Fitting a nanobody to a bacterial antitoxin

This site on an antitoxin from Pseudomonadota poses a problem of mixed chemistry: its helices and loops set leucines and isoleucines among hydroxyl groups and charges. A binder has to cover nonpolar surface without stranding polar groups away from water.

Target sequence: MQAISYSEARENLKSVIDRVVADHTPIAITRQRGEGAVLVSESDWASIEETMYLLRSPANARELLASIAELDAGKSVERELIDP

Starting nanobody: EVQLVESGGGLVQPGGSLRLSCAASGFFFFLTNMSWVRQAPGKGLEWIGRIYFLGVTAYNPSLKSLVTISRDNSKNTLYLQMNSLRAEDTATYYCAKDGGNPLVLSLGFEGLDYWGQGTTVTVSS

Predicted starting complex, target first:
Amino acid sequence: MQAISYSEARENLKSVIDRVVADHTPIAITRQRGEGAVLVSESDWASIEETMYLLRSPANARELLASIAELDAGKSVERELIDP
Amino acid sequence: EVQLVESGGGLVQPGGSLRLSCAASGFFFFLTNMSWVRQAPGKGLEWIGRIYFLGVTAYNPSLKSLVTISRDNSKNTLYLQMNSLRAEDTATYYCAKDGGNPLVLSLGFEGLDYWGQGTTVTVSS
């Protein structure tokens, strides 16, 4: 993850936000003392929240686990040759 | 703007190994399922495998022993490790992203919505 200092983030906040939003790539903000923070775009955060919300459904969680087990067993790999 | 840029292709001897990279930008790579696909000269597309956002992989059975897909979310980069290369592995190799919900674990070409320009691998003595 790309990281920038607190001082750099403070002096360049608009351009840092614009970059995070445009690139869809979170940036770590580091401090000399204490825990840093991660800056993430609103839309990417919303995507994380939506994914977590869907996983709260027992049916969705069971389907995901079943799909993973199928992949681990090697049963669901499609072999395709597609002519141009 | 979505960008997928493959690199690491080139000339390699039979029996050799090669690692390809795919640099991704313009979408949230962290929650995106990714695939590798190849096309040998004069042939159709062949799906190599997929890595899901949680790190689970699925491979084309005919290639499973030859390839390993990995990802580095801190660098927005997808990798394809190829070993014991043969002349028939000569192809253009593409990375592709899934456009759908990350919780839908699609296989083959299903769900792929964006492709890179490709990198060419030539296996020749």

All structures and effects on binding here are computed estimates, and none has been tested by experiment. Numbering is sequential along each chain, with no antibody scheme, and residues belong to the binder unless assigned to the target. Each mutant is made from, and compared with, the working design, meaning the best so far.

1. Problem: What does F28V+L107H+F109H, spanning the binding loops CDR1 and CDR3, do? Solution: It gives a large predicted loss. F28 lies against target P26, D44 and I48, and L107 against target L71 and S76, while F109 has no steady partner. The mutant cannot be placed reliably. Lost nonpolar contact is a plausible cause, but no single mutation can be blamed.

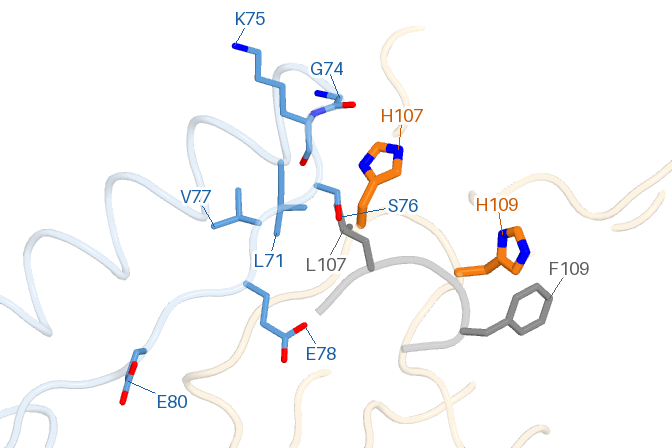
L107H+F109H near target L71, S76 and V77, with old side chains gray, new ones orange and target residues blue. The close-ups each come from a single predicted structure, whose polar contacts are dashed; the text counts only contacts that most of the models share.

2. Problem: How does L103S in CDR3 fare? Solution: It is computed to be strongly unfavorable. L103 nestles against target T51, L54 and L55, and with serine no convincing complex forms. A small polar side chain probably cannot cover this largely hydrophobic stretch of helix.

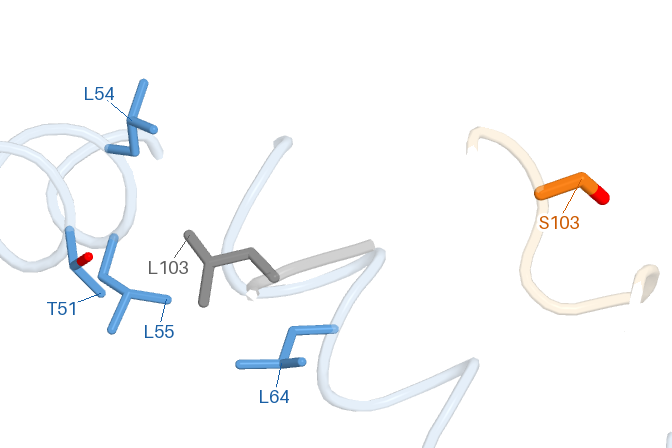
L103S laid onto the earlier design's pose, beside target T51, L54, L55 and L64.

3. Problem: What follows from F27T in CDR1? Solution: The mutant is far less likely to bind, by the model. F27 only grazes target D23 and H24, yet threonine leaves the binding geometry unresolved. The contacts do not explain this; the ring may support the loop's shape.

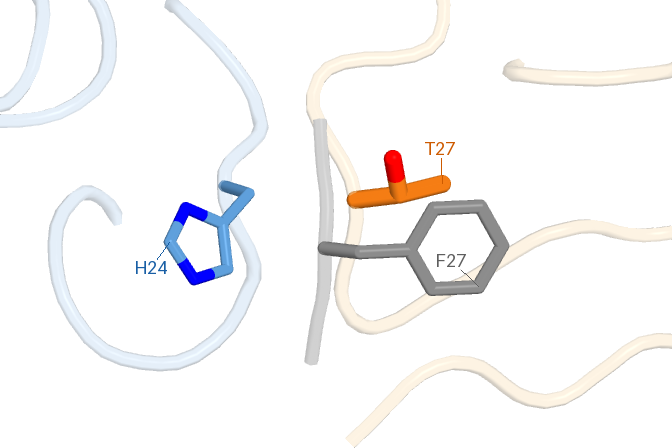
F27T beside target H24.

4. Problem: What is the effect of F28L+L31F+L103V, in CDR1 and CDR3? Solution: The predicted effect is strongly negative. F28 and L31 share target I48, and L103 covers target T51, L54 and L55; the mutant finds no dependable fit. Every replacement is hydrophobic, which suggests that size and shape also matter.

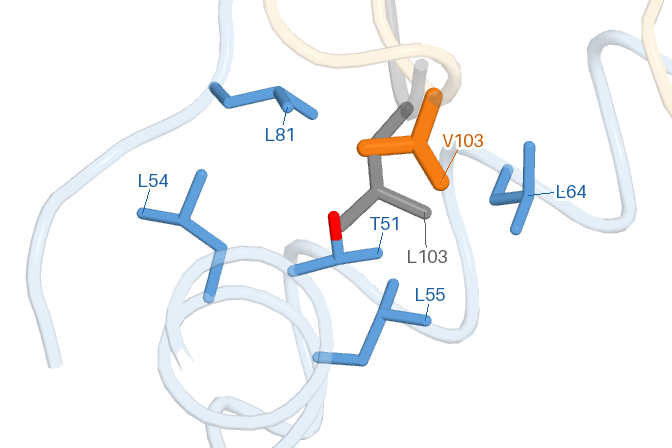
L103V among target T51, L54, L55 and L64.

5. Problem: How does Y59N+L105V+G108R, in CDR2 and CDR3, compare? Solution: It is a predicted gain and becomes the working design. Y59 has no steady partner, whereas N59 hydrogen-bonds through its backbone to target D72. V105 keeps target S67 and L71 and trades target L64 for I68, while R108 brushes target L71 and G74. The binder shifts: L31 and F53 reach target T51, Y52 moves from target L71 to I68, V56 leaves target L71, and N76 loses its hydrogen bond to target T25. The benefit may lie in this reseating, and no mutation can be credited alone.

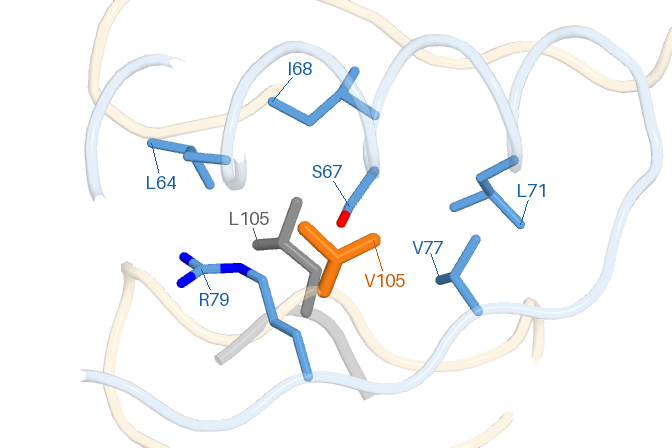
L105V beside target L64, S67, I68 and L71.

6. Problem: What does F28L+N101G+L103F do in CDR1 and CDR3? Solution: It is predicted to be deleterious. L28 keeps the partners of F28, and G101 drops a faint contact with target L81. F103 retains target T51, L54 and L55, exchanging target L81 for N60 and L64. Elsewhere, F53 gains target L64 and L31 loses target S47. The contacts offer no clear cause, and touching more residues need not mean fitting better.

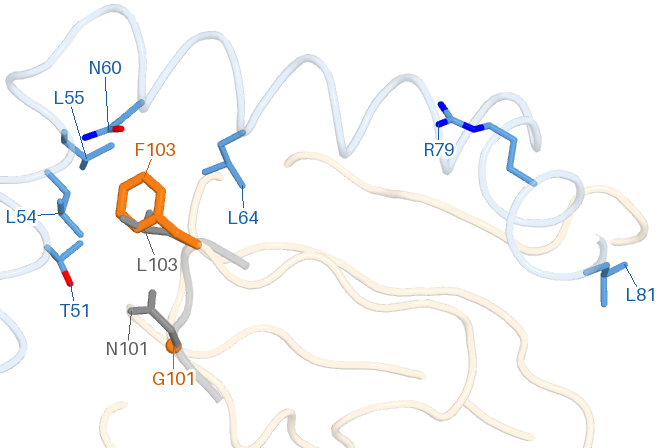
N101G+L103F near target T51, L54, L55, N60, L64 and L81.

7. Problem: How does R50Q+V105E+L107H, in CDR2 and CDR3, fare? Solution: The predicted loss is large. R50 skims target L71, V105 rests on target S67, I68 and L71, and L107 meets target S76. The mutant has no trustworthy placement. Burying glutamate beside nonpolar residues is a likely cost, though it is not tested separately.

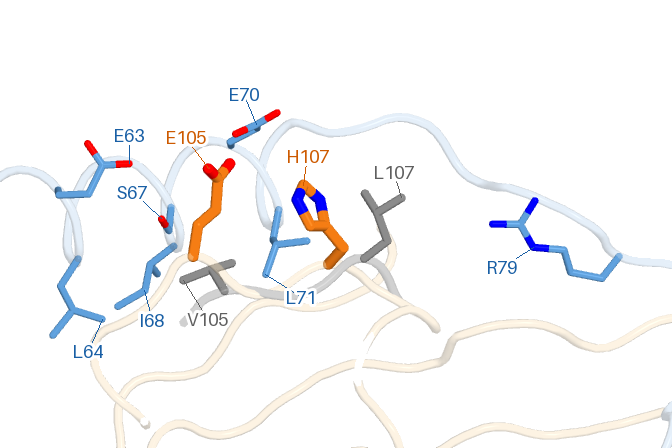
V105E+L107H near target S67, I68, E70 and L71.

8. Problem: What comes of L31I+T57I+L103F, with a mutation in each CDR? Solution: It is computed to be highly unfavorable. L31 contacts target S47, I48 and T51, T57 grazes target I68 and D72, and L103 meets target T51, L54, L55 and L81. No reliable arrangement replaces these contacts. Altered branching at 31 or added bulk at 103 could be responsible.

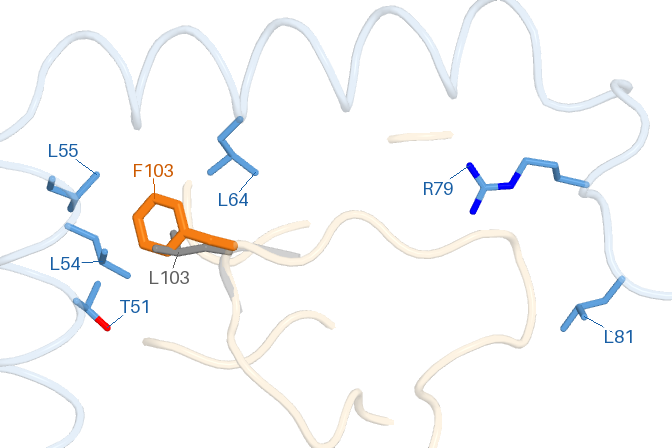
L103F among target T51, L54, L55 and L81.

9. Problem: What does Y52F in CDR2 do? Solution: It is predicted to be beneficial and is carried into the working design. Both rings lie against target I68, so the contacts alone do not explain the gain. Removing the hydroxyl may spare the cost of taking a polar group out of water beside isoleucine.

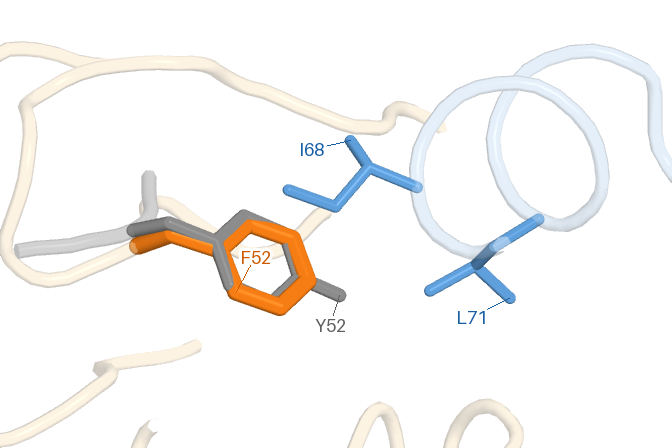
Y52F beside target I68 and L71.

10. Problem: How does L31Q+V105A+E110Y, in CDR1 and CDR3, compare? Solution: By the model, it is far less likely to bind. Q31 keeps target I48 and replaces leucine's packing against target S47 and T51 with hydrogen bonds. A105 touches target S67 and I68, where V105 touches target S67 and L71. Y110 forfeits the salt bridge from E110 to target R79. The new hydrogen bonds apparently fail to repay the lost charge pairing and nonpolar cover.

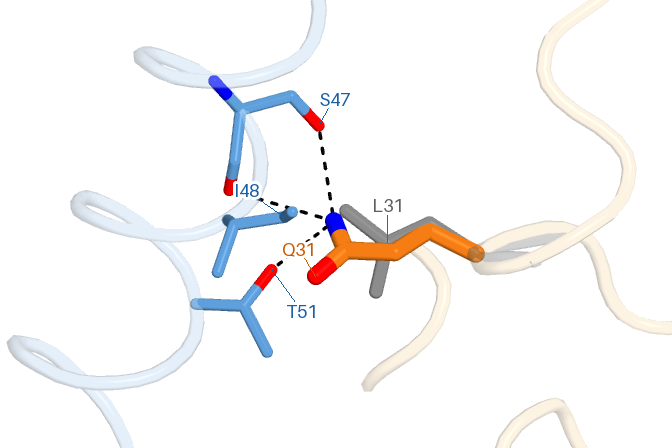
L31Q beside target S47, I48 and T51.

11. Problem: What follows from L107T in CDR3? Solution: It is predicted to be neutral, and the working design keeps leucine. L107 touches target S76 and V77, while threonine holds only target S76. The extra contact with this target loop seems to add little.

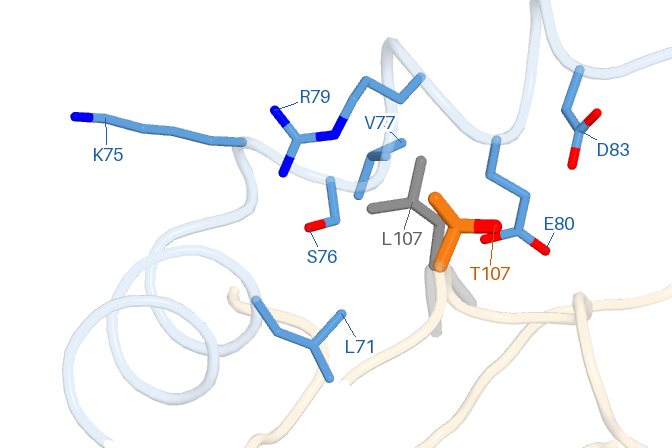
L107T near target L71, S76 and V77.

12. Problem: What is the effect of F52L+L103V+F109P, in CDR2 and CDR3? Solution: It is predicted to be strongly deleterious. L52 still meets target I68, but V103 loses target T51, and P109 gives up the contact of F109 with target R79. The binder shifts, moving framework W47 from target L71 to V77 and parting A58 and K64 from target D72. New packing by R50 against target L71 and L107 against target E70 seems not to compensate. Proline may also distort CDR3.

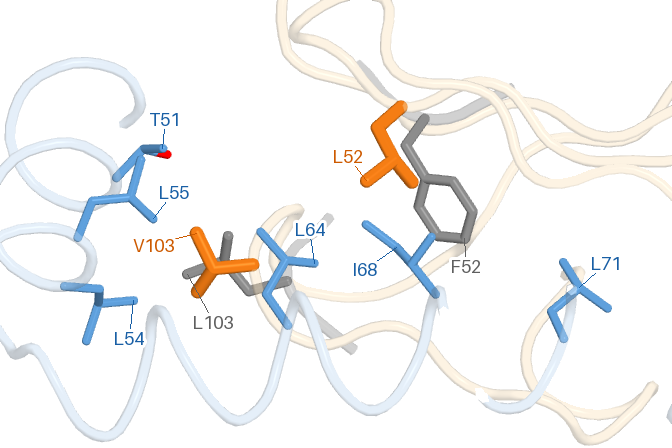
F52L+L103V near target T51, L54, L55 and I68.

13. Problem: How does F28L+A58N+R108G, spread across the CDRs, fare? Solution: A large predicted loss results. F28 covers target P26, D44 and I48, A58 sits against target L71 and D72, and R108 lightly meets target L71, G74 and S76. The mutant settles into no convincing complex. Crowding by asparagine at 58 is one possible cause.

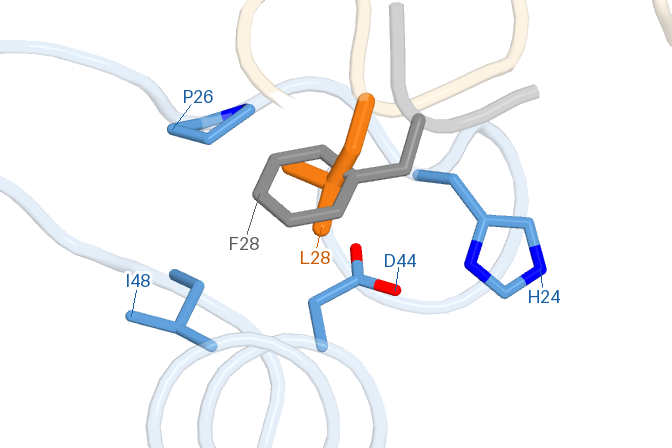
F28L near target H24, P26, D44 and I48.

14. Problem: What does F28L+L107S+R108G do in CDR1 and CDR3? Solution: The predicted effect is negative. L28 keeps the same partners, S107 trades packing for a hydrogen bond to the backbone of target V77, and G108 loses arginine's light contacts. G26 gains a backbone hydrogen bond with target D23, while F30 and F53 reach target I48 and L55, respectively. These contacts leave the loss unexplained, though leucine offers less surface than phenylalanine and glycine may loosen CDR3.

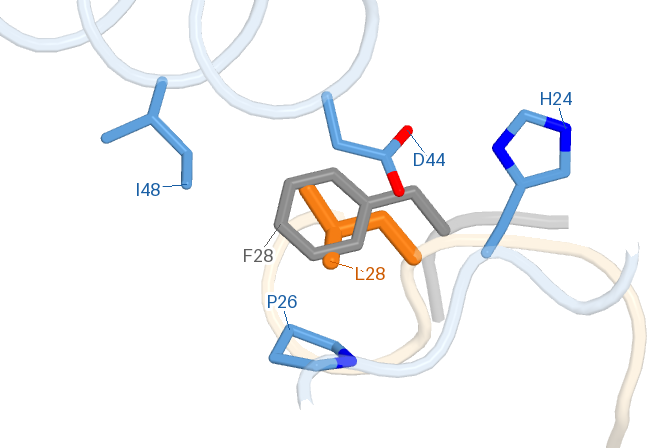
F28L beside target H24, P26, D44 and I48.

15. Problem: What comes of A58M in CDR2? Solution: It is computed to be strongly unfavorable. Alanine's methyl group lies against target L71 and D72, and with methionine the binder cannot be positioned with confidence. There is probably no room for a longer side chain, consistent with the mutant containing A58N.

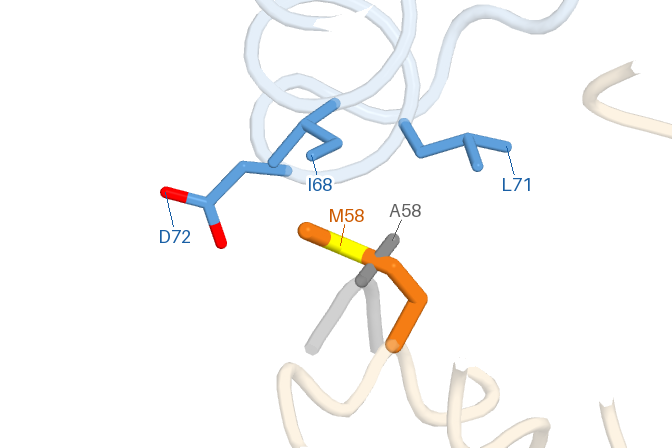
A58M beside target I68, L71 and D72.

16. Problem: How does F28K in CDR1 compare? Solution: The mutant is much less likely to bind, by the model. Lysine keeps target D44 and adds target S47, but leaves target P26 and I48, which F30 takes over. No salt bridge appears despite the nearby aspartate. The spot seems to suit a broad nonpolar ring better than a flexible, charged chain.

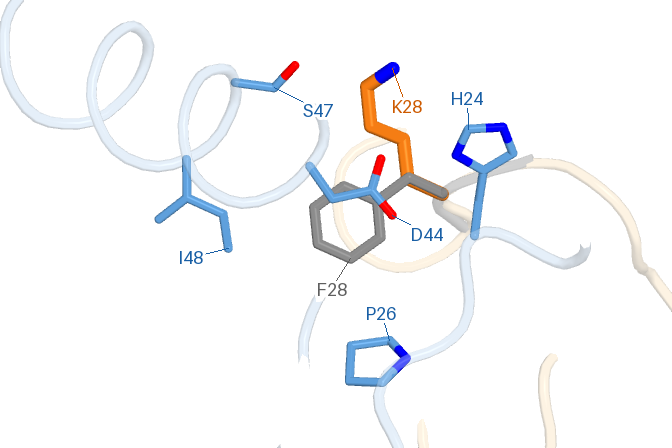
F28K among target P26, D44, S47 and I48.

The best design overall carries Y52F+Y59N+L105V+G108R. It is a large predicted gain over the start, with a moderately confident modelled interface.

Final sequence: EVQLVESGGGLVQPGGSLRLSCAASGFFFFLTNMSWVRQAPGKGLEWIGRIFFLGVTANNPSLKSLVTISRDNSKNTLYLQMNSLRAEDTATYYCAKDGGNPLVVSLRFEGLDYWGQGTTVTVSS

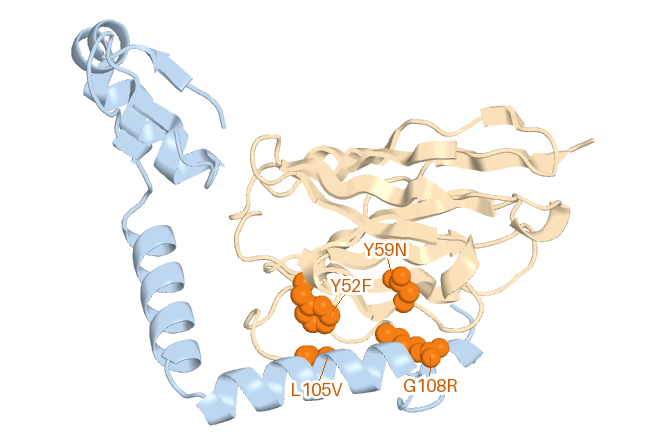
The final complex, with the target pale blue, the binder pale orange and Y52F+Y59N+L105V+G108R as orange spheres.

The predictions favor closely fitted nonpolar side chains along the target's helices: F28 against target P26, D44 and I48, L103 against target T51, L54 and L55, F52 against target I68, and a small A58 against target L71 and D72. They also favor keeping F27, despite its faint contact. L31 near target I48 and V105 near target L71 fit the pattern, though they change only in combinations. Polar links complete the modelled interface: the N59 backbone and K64 to target D72, E110 to target R79, the S74 backbone to target M1, and N76, its bond restored, to target T25. Position 107 tolerates threonine. The predictions argue against charge at 28, a small polar residue at 103, bulk at 58 and, less directly, charge at 105 or giving up nonpolar cover merely to add hydrogen bonds.